# Mutating a nanobody against a bacterial SH3 domain-containing protein

Our target is an SH3 domain-containing protein from bacteria.

Target sequence: MLKRPKNDRSTWSVNRGDKAMDKGRVKSDTGLNLRDKPNGHVIGVLRHNEEVELLDEVSFFRVRNRAGEIGYVHGDYLEQLPAGTGTSAAGTWSPHFEPVTYANARFVGEKIRVDRDFTPELDKIAGFAEQTDLQIWVTSSIRQLNNQVNGAIVKPAAKSCHHIGHAIDMNLLYRNELYNSKKLRKSHHPKLPGPLLDFIQLLRKDATLRWGGDFTTEDPVHIDDNLYNRDTVLYQAKLDNRVNRLNA

Starting nanobody, with both chains numbered sequentially as shown: QVQLQESGGGLVQAGGSLRLSCTASGRTSGLFSMGWFRQAPGKEREFVATVLWFLDNPDYADSVKGRFTISRDNAKNTVYLQMNSLKPEDTAVYYCAALVLPADDPGDTYRYWGQGTQVTVSS

Folding the sequences together gives this model.
């Protein structure tokens, strides 16, 4: 005796193609479950303030997260963003720390190691250097994690974009003159060549990048993307991933 | 305490070529870059070309780009300026310059100058 139960037809989506590029942001402070279908199984969790691409609407949104995973979220916990807002497609989409070697003609000296998701920001910094006829000498990027408890590497107590490869310390070169921390301090700006001031202004005007000269404790060689403030959950995920790999 | 000695200046016809040399001596362990500046009578000293000492990274003033080539011989502590397609407006005293980063105060830089060598381009 073989009885085949009637399978439910899928009624949750009317559009499998993606022609709209609207975005949403997770409102829930505790995150938002990503489901395989409306009221389906949880396949992941979206973080507070995580941005997603809106694909379809059927009482649930069909969404794509930063890692490219497609699923469904309850629409009551999304804030829809105006078209053309939010992070570009080149933003920080991966919860993993993925160190890569970066090279660009504007970066001189030793090879640079950063998290892969920071490379678009380095391309932007290189573009600023191109506009101002400068070269960049990176002196530090990924910071070592050496603190141990019971033989295991532990997360640093202080937050830093250097811990996840989202920062560089650099000197600037103009006509092969070196402009280091001492010369890049704001107190020295009246003596700087115009191109140096222009480069600093490009950094300060950028929506994502942060120049350390504006920190309470002035650090004028430092550039980062402020990830630990802009997306604390993603910062911690990358740091956790890095620490786990070091202990593997 | 770096001493710079230029050579290779002289008189040349327009369209001609000259090669300048500059040798650094003394405390050269912190040598960061070397290059050339020039000063015509009644004008300010102007940048011509530079190169980093430990990386082949030449930089040129727009007025000489494509005509002048800077190179270095690290073993001889010497920088060269090959000047081609010379014009009367290239007439100047050419000064070698070196930038040094002292090991005991890496936040400071020191610049040293040679005595200069005259280049005269006749029409």
């Amino acid at each position: 005796m073989l009885k085949r139960p009637k399978n439910d037809r899928s009624t949750w989506s009317v559009n499998r193609g993606d022609k709209a590029m609207d975005k949403g942001r997770v409102k829930s402070d505790t995150g938002l479950n990503l489901r395989d279908k409306p009221n389906g199984h949880v396949i992941g969790v979206l973080r507070h303030n995580e941005e997603v691409e809106l694909l379809d609407e059927v009482s649930f949104f069909r969404v794509r997260n930063r890692a490219g995973e497609i699923g469904y979220v309850h629409g009551d916990y999304l804030e829809q963003l105006p078209a053309g807002t939010g992070t570009s497609a080149a933003g920080t989409w991966s919860p993993h720390f993925e160190p890569v070697t970066y090279a660009n003609a504007r970066f001189v000296g030793e090879k640079i190691r950063v998290d892969r998701d920071f490379t678009p920001e380095l391309d932007k910094i290189a573009g600023f250097a191109e506009q101002t006829d400068l070269q960049i000498w990176v002196t530090s990027s990924i910071r070592q994690l050496n603190n141990q408890v019971n033989g295991a590497i532990v997360k640093p107590a202080a937050k830093s974009c250097h811990h996840i490869g989202h920062a560089i310390d650099m000197n600037l070169l103009y006509r092969n003159e070196l402009y280091n921390s001492k010369k890049l301090r704001k107190s020295h700006h009246p003596k700087l060549p115009g191109p140096l001031l222009d480069f600093i202004q490009l950094l300060r005007k950028d929506a994502t990048l942060r120049w350390g000269g504006d920190f309470t404790t002035e650090d004028p060689v430092h550039i980062d993307d402020n990830l630990y403030n802009r997306d604390t959950v993603l910062y911690q995920a990358k740091l956790d991933n890095r620490v786990n790999r070091l202990n593997a | 305490q770096v001493q710079l000695q230029e050579s290779g200046g002289g008189l040349v016809q327009a369209g001609g070529s000259l090669r300048l040399s500059c040798t650094a001596s003394g405390r050269t362990s912190g040598l960061f870059s070397m290059g050339w500046f020039r000063q015509a009578p009644g004008k300010e000293r102007e940048f011509v070309a530079t190169v980093l000492w430990f990386l082949d990274n030449p930089d040129y003033a727009d007025s000489v780009k494509g005509r002048f080539t800077i190179s270095r011989d690290n073993a001889k502590n010497t920088v060269y300026l090959q000047m081609n397609s010379l014009k009367p407006e290239d007439t100047a005293v050419y000064y070698c310059a070196a930038l040094v980063l002292p090991a005991d105060d890496p936040g400071d830089t020191y610049r040293y100058w040679g005595q200069g060598t005259q280049v005269t381009v006749s029409s």

Every structure and outcome here is a computational prediction, not a measurement.

## 1. T50→H

Introduced into this binder, T50→H in CDR2 is a large setback for predicted binding. The threonine rests against target N176, and with histidine the model cannot place the nanobody reliably. Perhaps the ring needs more room than this spot offers.

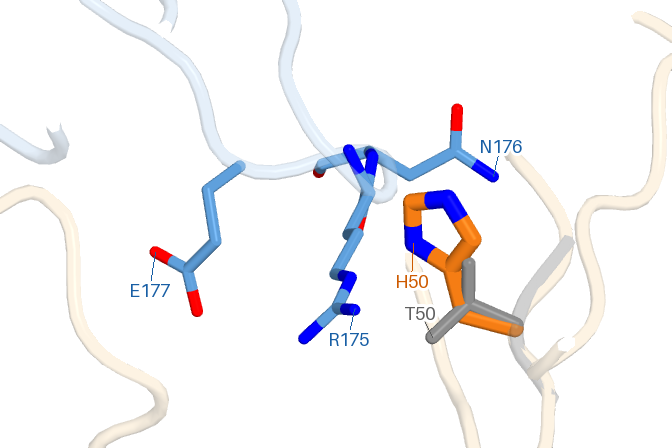
T50→H on the earlier pose near target R175, N176 and E177, with the old side chain gray, the new one orange and target residues blue. Throughout, dashed lines are the polar contacts of just the one model drawn; a bond that most other predictions lack is treated as absent in the text.

## 2. S33→D

Grafting S33→D onto the running best, still our starting design, greatly loosens its modelled grip. This CDR1 serine hydrogen-bonds to the backbone of target N176, while the variant has no dependable pose. A small, neutral side chain may fit best so close to the target's backbone.

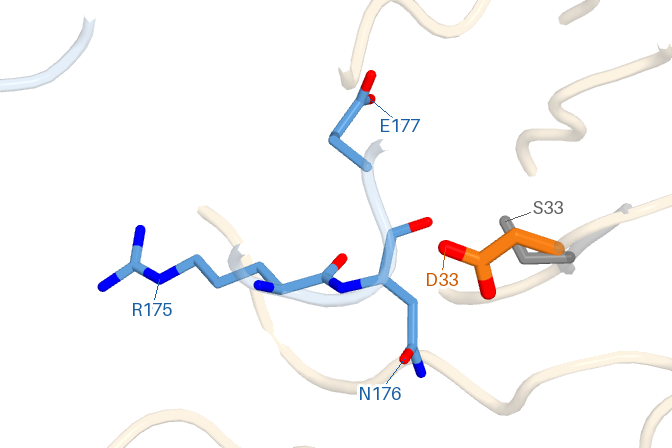
S33→D on the earlier pose, near target R175, N176 and E177.

## 3. S33→H, N57→R and G107→A

The model says S33→H, N57→R and G107→A together weaken the interface severely. All three touch hydrogen-bonding positions: binder S33 bonds to target N176, binder N57 to target Q135 and N176, and the backbone of binder G107 to target N180. The new pose is uncertain, and we cannot single out a culprit.

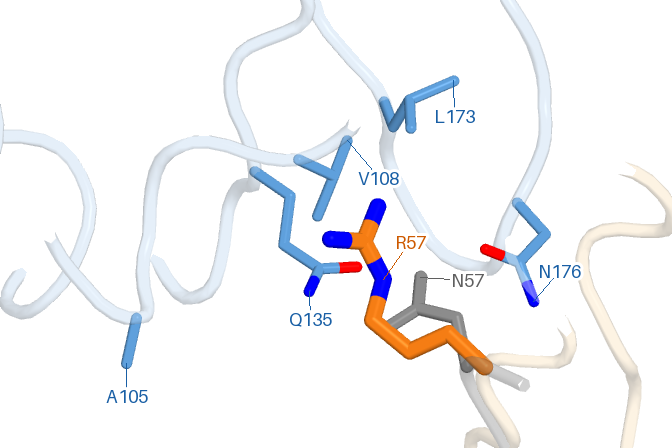
N57→R on the earlier pose, near target Q135, L173 and N176.

## 4. D108→F

Predicted affinity after D108→F stands far below that of the running best. This CDR3 aspartate forms a salt bridge with target K182, and with phenylalanine no convincing complex emerges. That need not mean the charge is essential: a bulky, oily ring may simply suit this polar patch poorly.

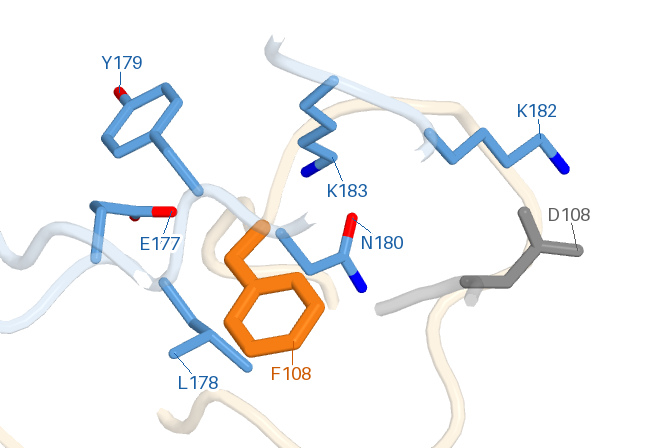
D108→F on the earlier pose, near target N180, K182 and K183.

## 5. L55→M

In this binder, L55→M in CDR2 is an improvement for predicted binding, and it gives us a new running best. Leucine grazes target V108 and G109, and methionine grazes only G109, so the contacts don't explain the gain.

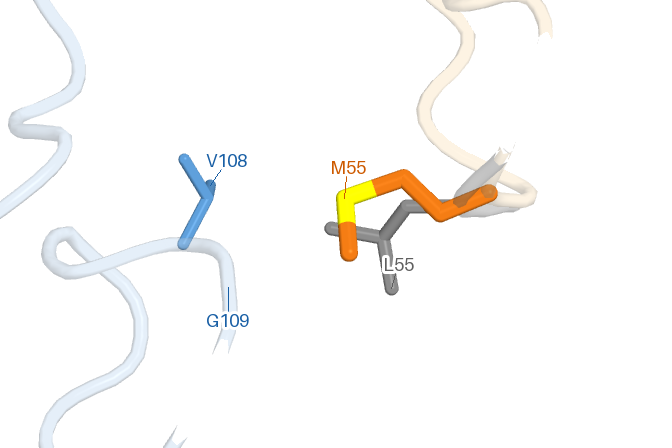
L55→M beside target V108 and G109.

## 6. M55→G, A103→E and G107→S

Adding M55→G, A103→E and G107→S to the running best loosens its computed grip. Binder position 55 loses its light touch on target G109, position 103 makes no lasting contact either way, and position 107 keeps its backbone bond to target N180.

The whole pose shifts, though. Binder S33 and T50 lose hydrogen bonds involving backbone atoms around target R175 and N176, and new contacts from binder S33, F37 and L52 apparently don't compensate. We can't tell which mutation is responsible.

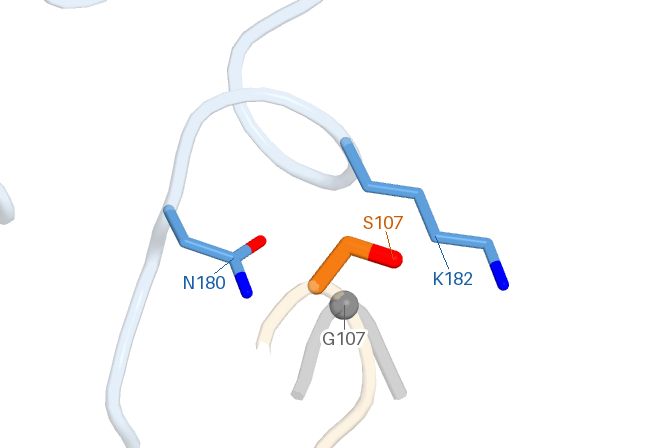
G107→S beside target N180 and K182.

## 7. D59→G

According to the model, D59→G weakens the interface drastically. This CDR2 aspartate only brushes target R175 and N176, yet with glycine the nanobody finds no reliable placement. Such faint contacts hardly explain that, though glycine might make the segment too flexible.

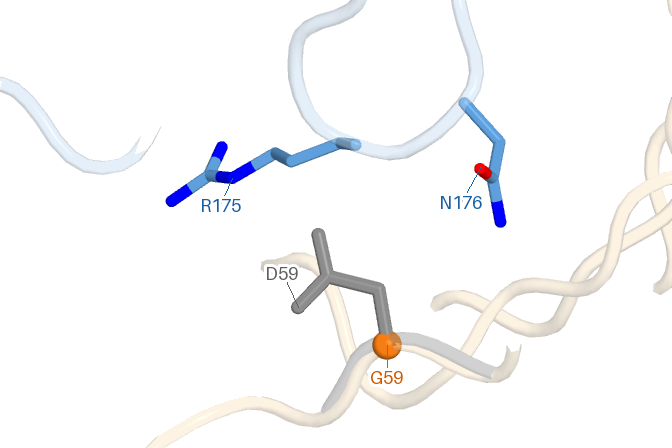
D59→G on the earlier pose, near target R175 and N176.

## 8. L99→W

Expected affinity after L99→W stands above that of the running best, so we carry it forward with M55. Both side chains pack against target E177 from CDR3. Elsewhere, binder L52 gains packing with target L173, and binder T109 with target L178, while binder R111 loses its salt bridge to target E177. Plausibly, the added packing outweighs that loss.

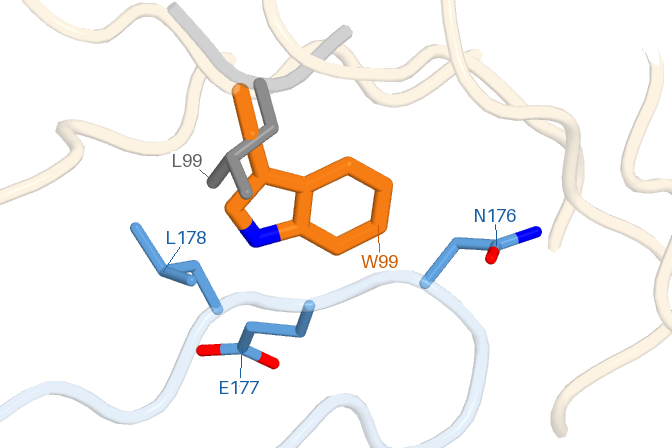
L99→W beside target N176, E177 and L178.

## 9. S33→L

Brought into this binder, S33→L is a major setback for computed binding. Serine both packs against target N176 and bonds to its backbone, whereas leucine leaves the pose unresolved. Aspartate and leucine have now each fared badly alone, and histidine in company, which suggests that serine's small size and hydroxyl matter.

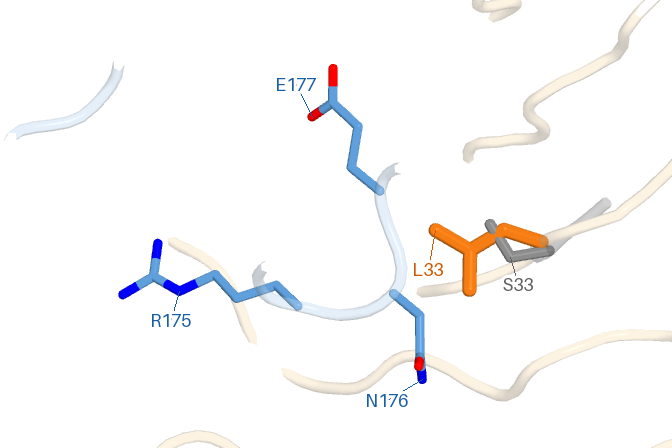
S33→L on the earlier pose, near target R175, N176 and E177.

## 10. M55→G, N57→S and G107→Q

Grafting M55→G, N57→S and G107→Q onto the running best sharply loosens its predicted grip. Beforehand, binder M55 skims target G109, binder N57 bonds to target Q135 and N176, and binder G107 to target N180. Afterwards, we have no trustworthy pose. Serine may be too short to replace the asparagine, but the other mutations could contribute.

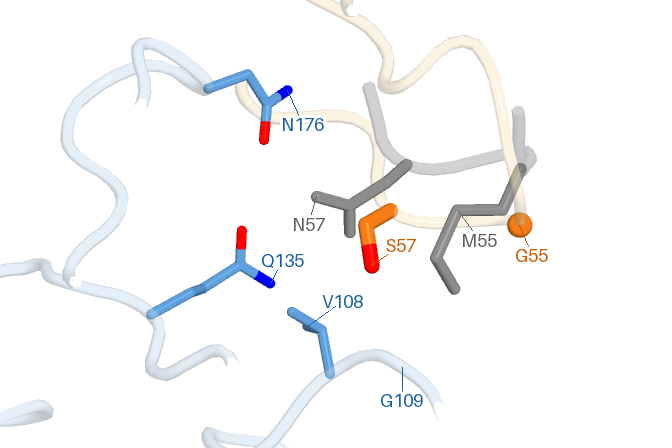
N57→S and M55→G with target V108, G109, Q135 and N176.

## 11. L52→P

The model says L52→P in CDR2 greatly weakens the interface. Leucine lies against target L173 and N176, and proline reaches only N176. Binder S33 and N57 also each lose an interaction with that asparagine, although binder M55 picks up target V108 and binder R111 regains its salt bridge. Proline probably costs hydrophobic contact and distorts the loop.

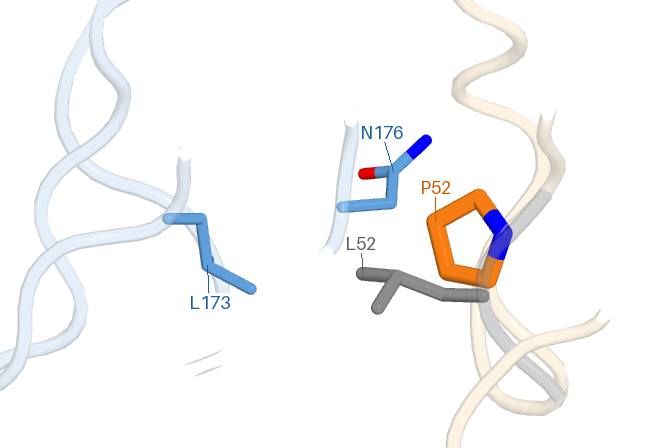
L52→P beside target L173 and N176.

## 12. F54→Y, D105→E and D108→Q

Modelled affinity after F54→Y, D105→E and D108→Q stands about level with that of the running best, which we keep. Binder position 54 lets go of target W137, and both aspartates' salt bridges to the target's K182/K183 patch disappear, with the glutamine just grazing K182.

Meanwhile, binder M55 meets target W137, and binder T109 trades packing against target L178 for a hydrogen bond to target K183. So those salt bridges look replaceable, at least in this combination.

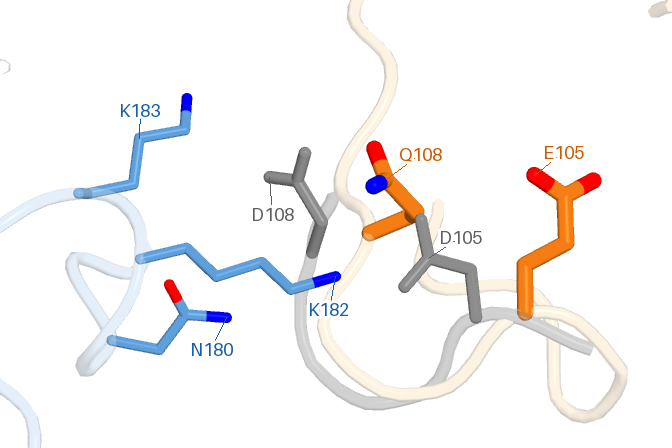
D108→Q and D105→E with target N180, K182 and K183.

## 13. F54→I, P58→Y and W99→F

Introduced together, F54→I, P58→Y and W99→F improve predicted binding, and this variant becomes the running best. Each position keeps its target partner: isoleucine packs against W137, tyrosine brushes N176, and phenylalanine lies against E177.

The contact changes come elsewhere. Binder M55 gains target W137, and the backbone of binder G107 bonds to target S181, while binder T109 loses packing with target L178. The gains may explain the result, but no one mutation earns the credit.

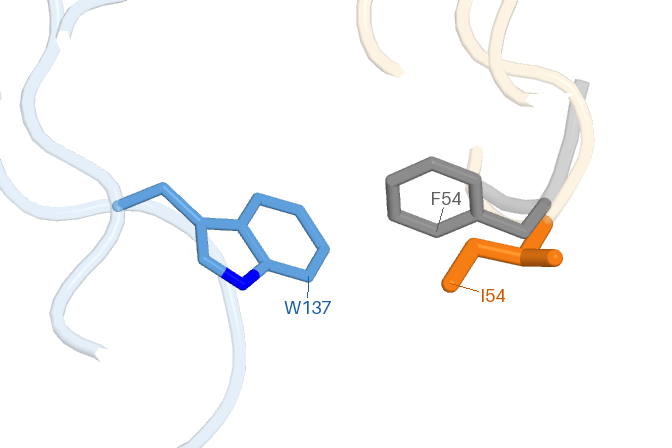
F54→I beside target W137.

## 14. D59→S

Placing D59→S on the running best leaves its computed grip essentially unchanged, so aspartate stays. Both residues pack against target R175, and contacts from binder T50, P106 and T109 reshuffle. Recalling glycine's result, we can infer that having a side chain here matters more than its charge.

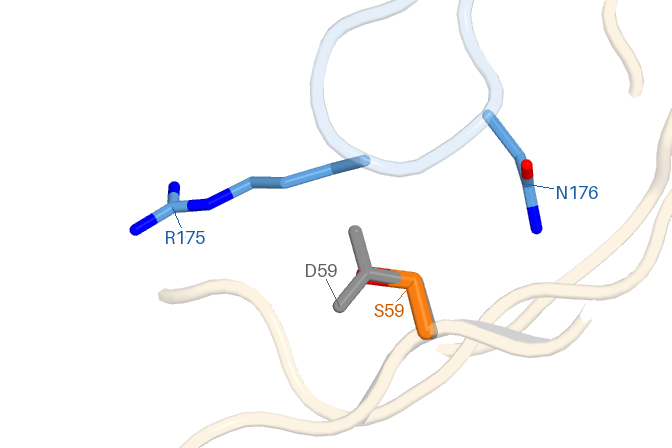
D59→S beside target R175 and N176.

## What this target wants

Our best design overall carries F54→I, L55→M, P58→Y and L99→F. It is predicted to bind far better than the start, with a confidently modelled interface.

Final sequence: QVQLQESGGGLVQAGGSLRLSCTASGRTSGLFSMGWFRQAPGKEREFVATVLWIMDNYDYADSVKGRFTISRDNAKNTVYLQMNSLKPEDTAVYYCAAFVLPADDPGDTYRYWGQGTQVTVSS

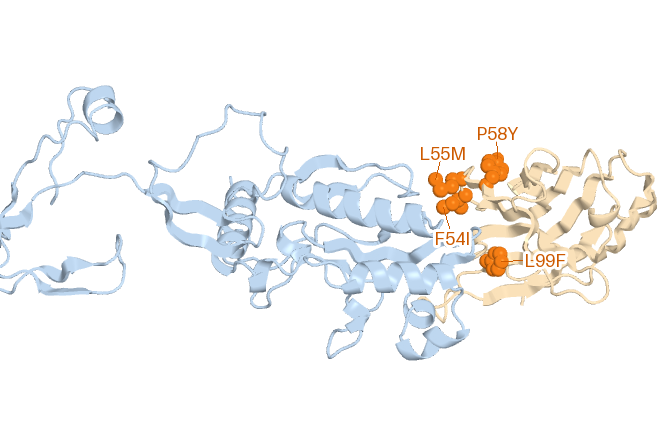
The final complex, with the target pale blue, the binder pale orange and side chains that differ from the start as orange spheres.

The predictions favor a close fit around target R175 and N176. On the binder, that means small hydroxyl side chains at S33 and T50, a hydrogen-bonding amide at N57, and a leucine at 52 that also reaches target L173.

Around that core, they favor hydrophobic packing: binder F32, I54 and M55 against target W137, binder L101 against target L178, and an aromatic ring at binder position 99 against target E177. Binder G107 through T109 hold target N180 through K183 largely by backbone hydrogen bonds, and the salt bridges there seem more negotiable.

As for what to avoid in the binder, the predictions argue against larger side chains at 33 and 50, proline at 52, glycine at 59 and a bulky hydrophobic ring at 108.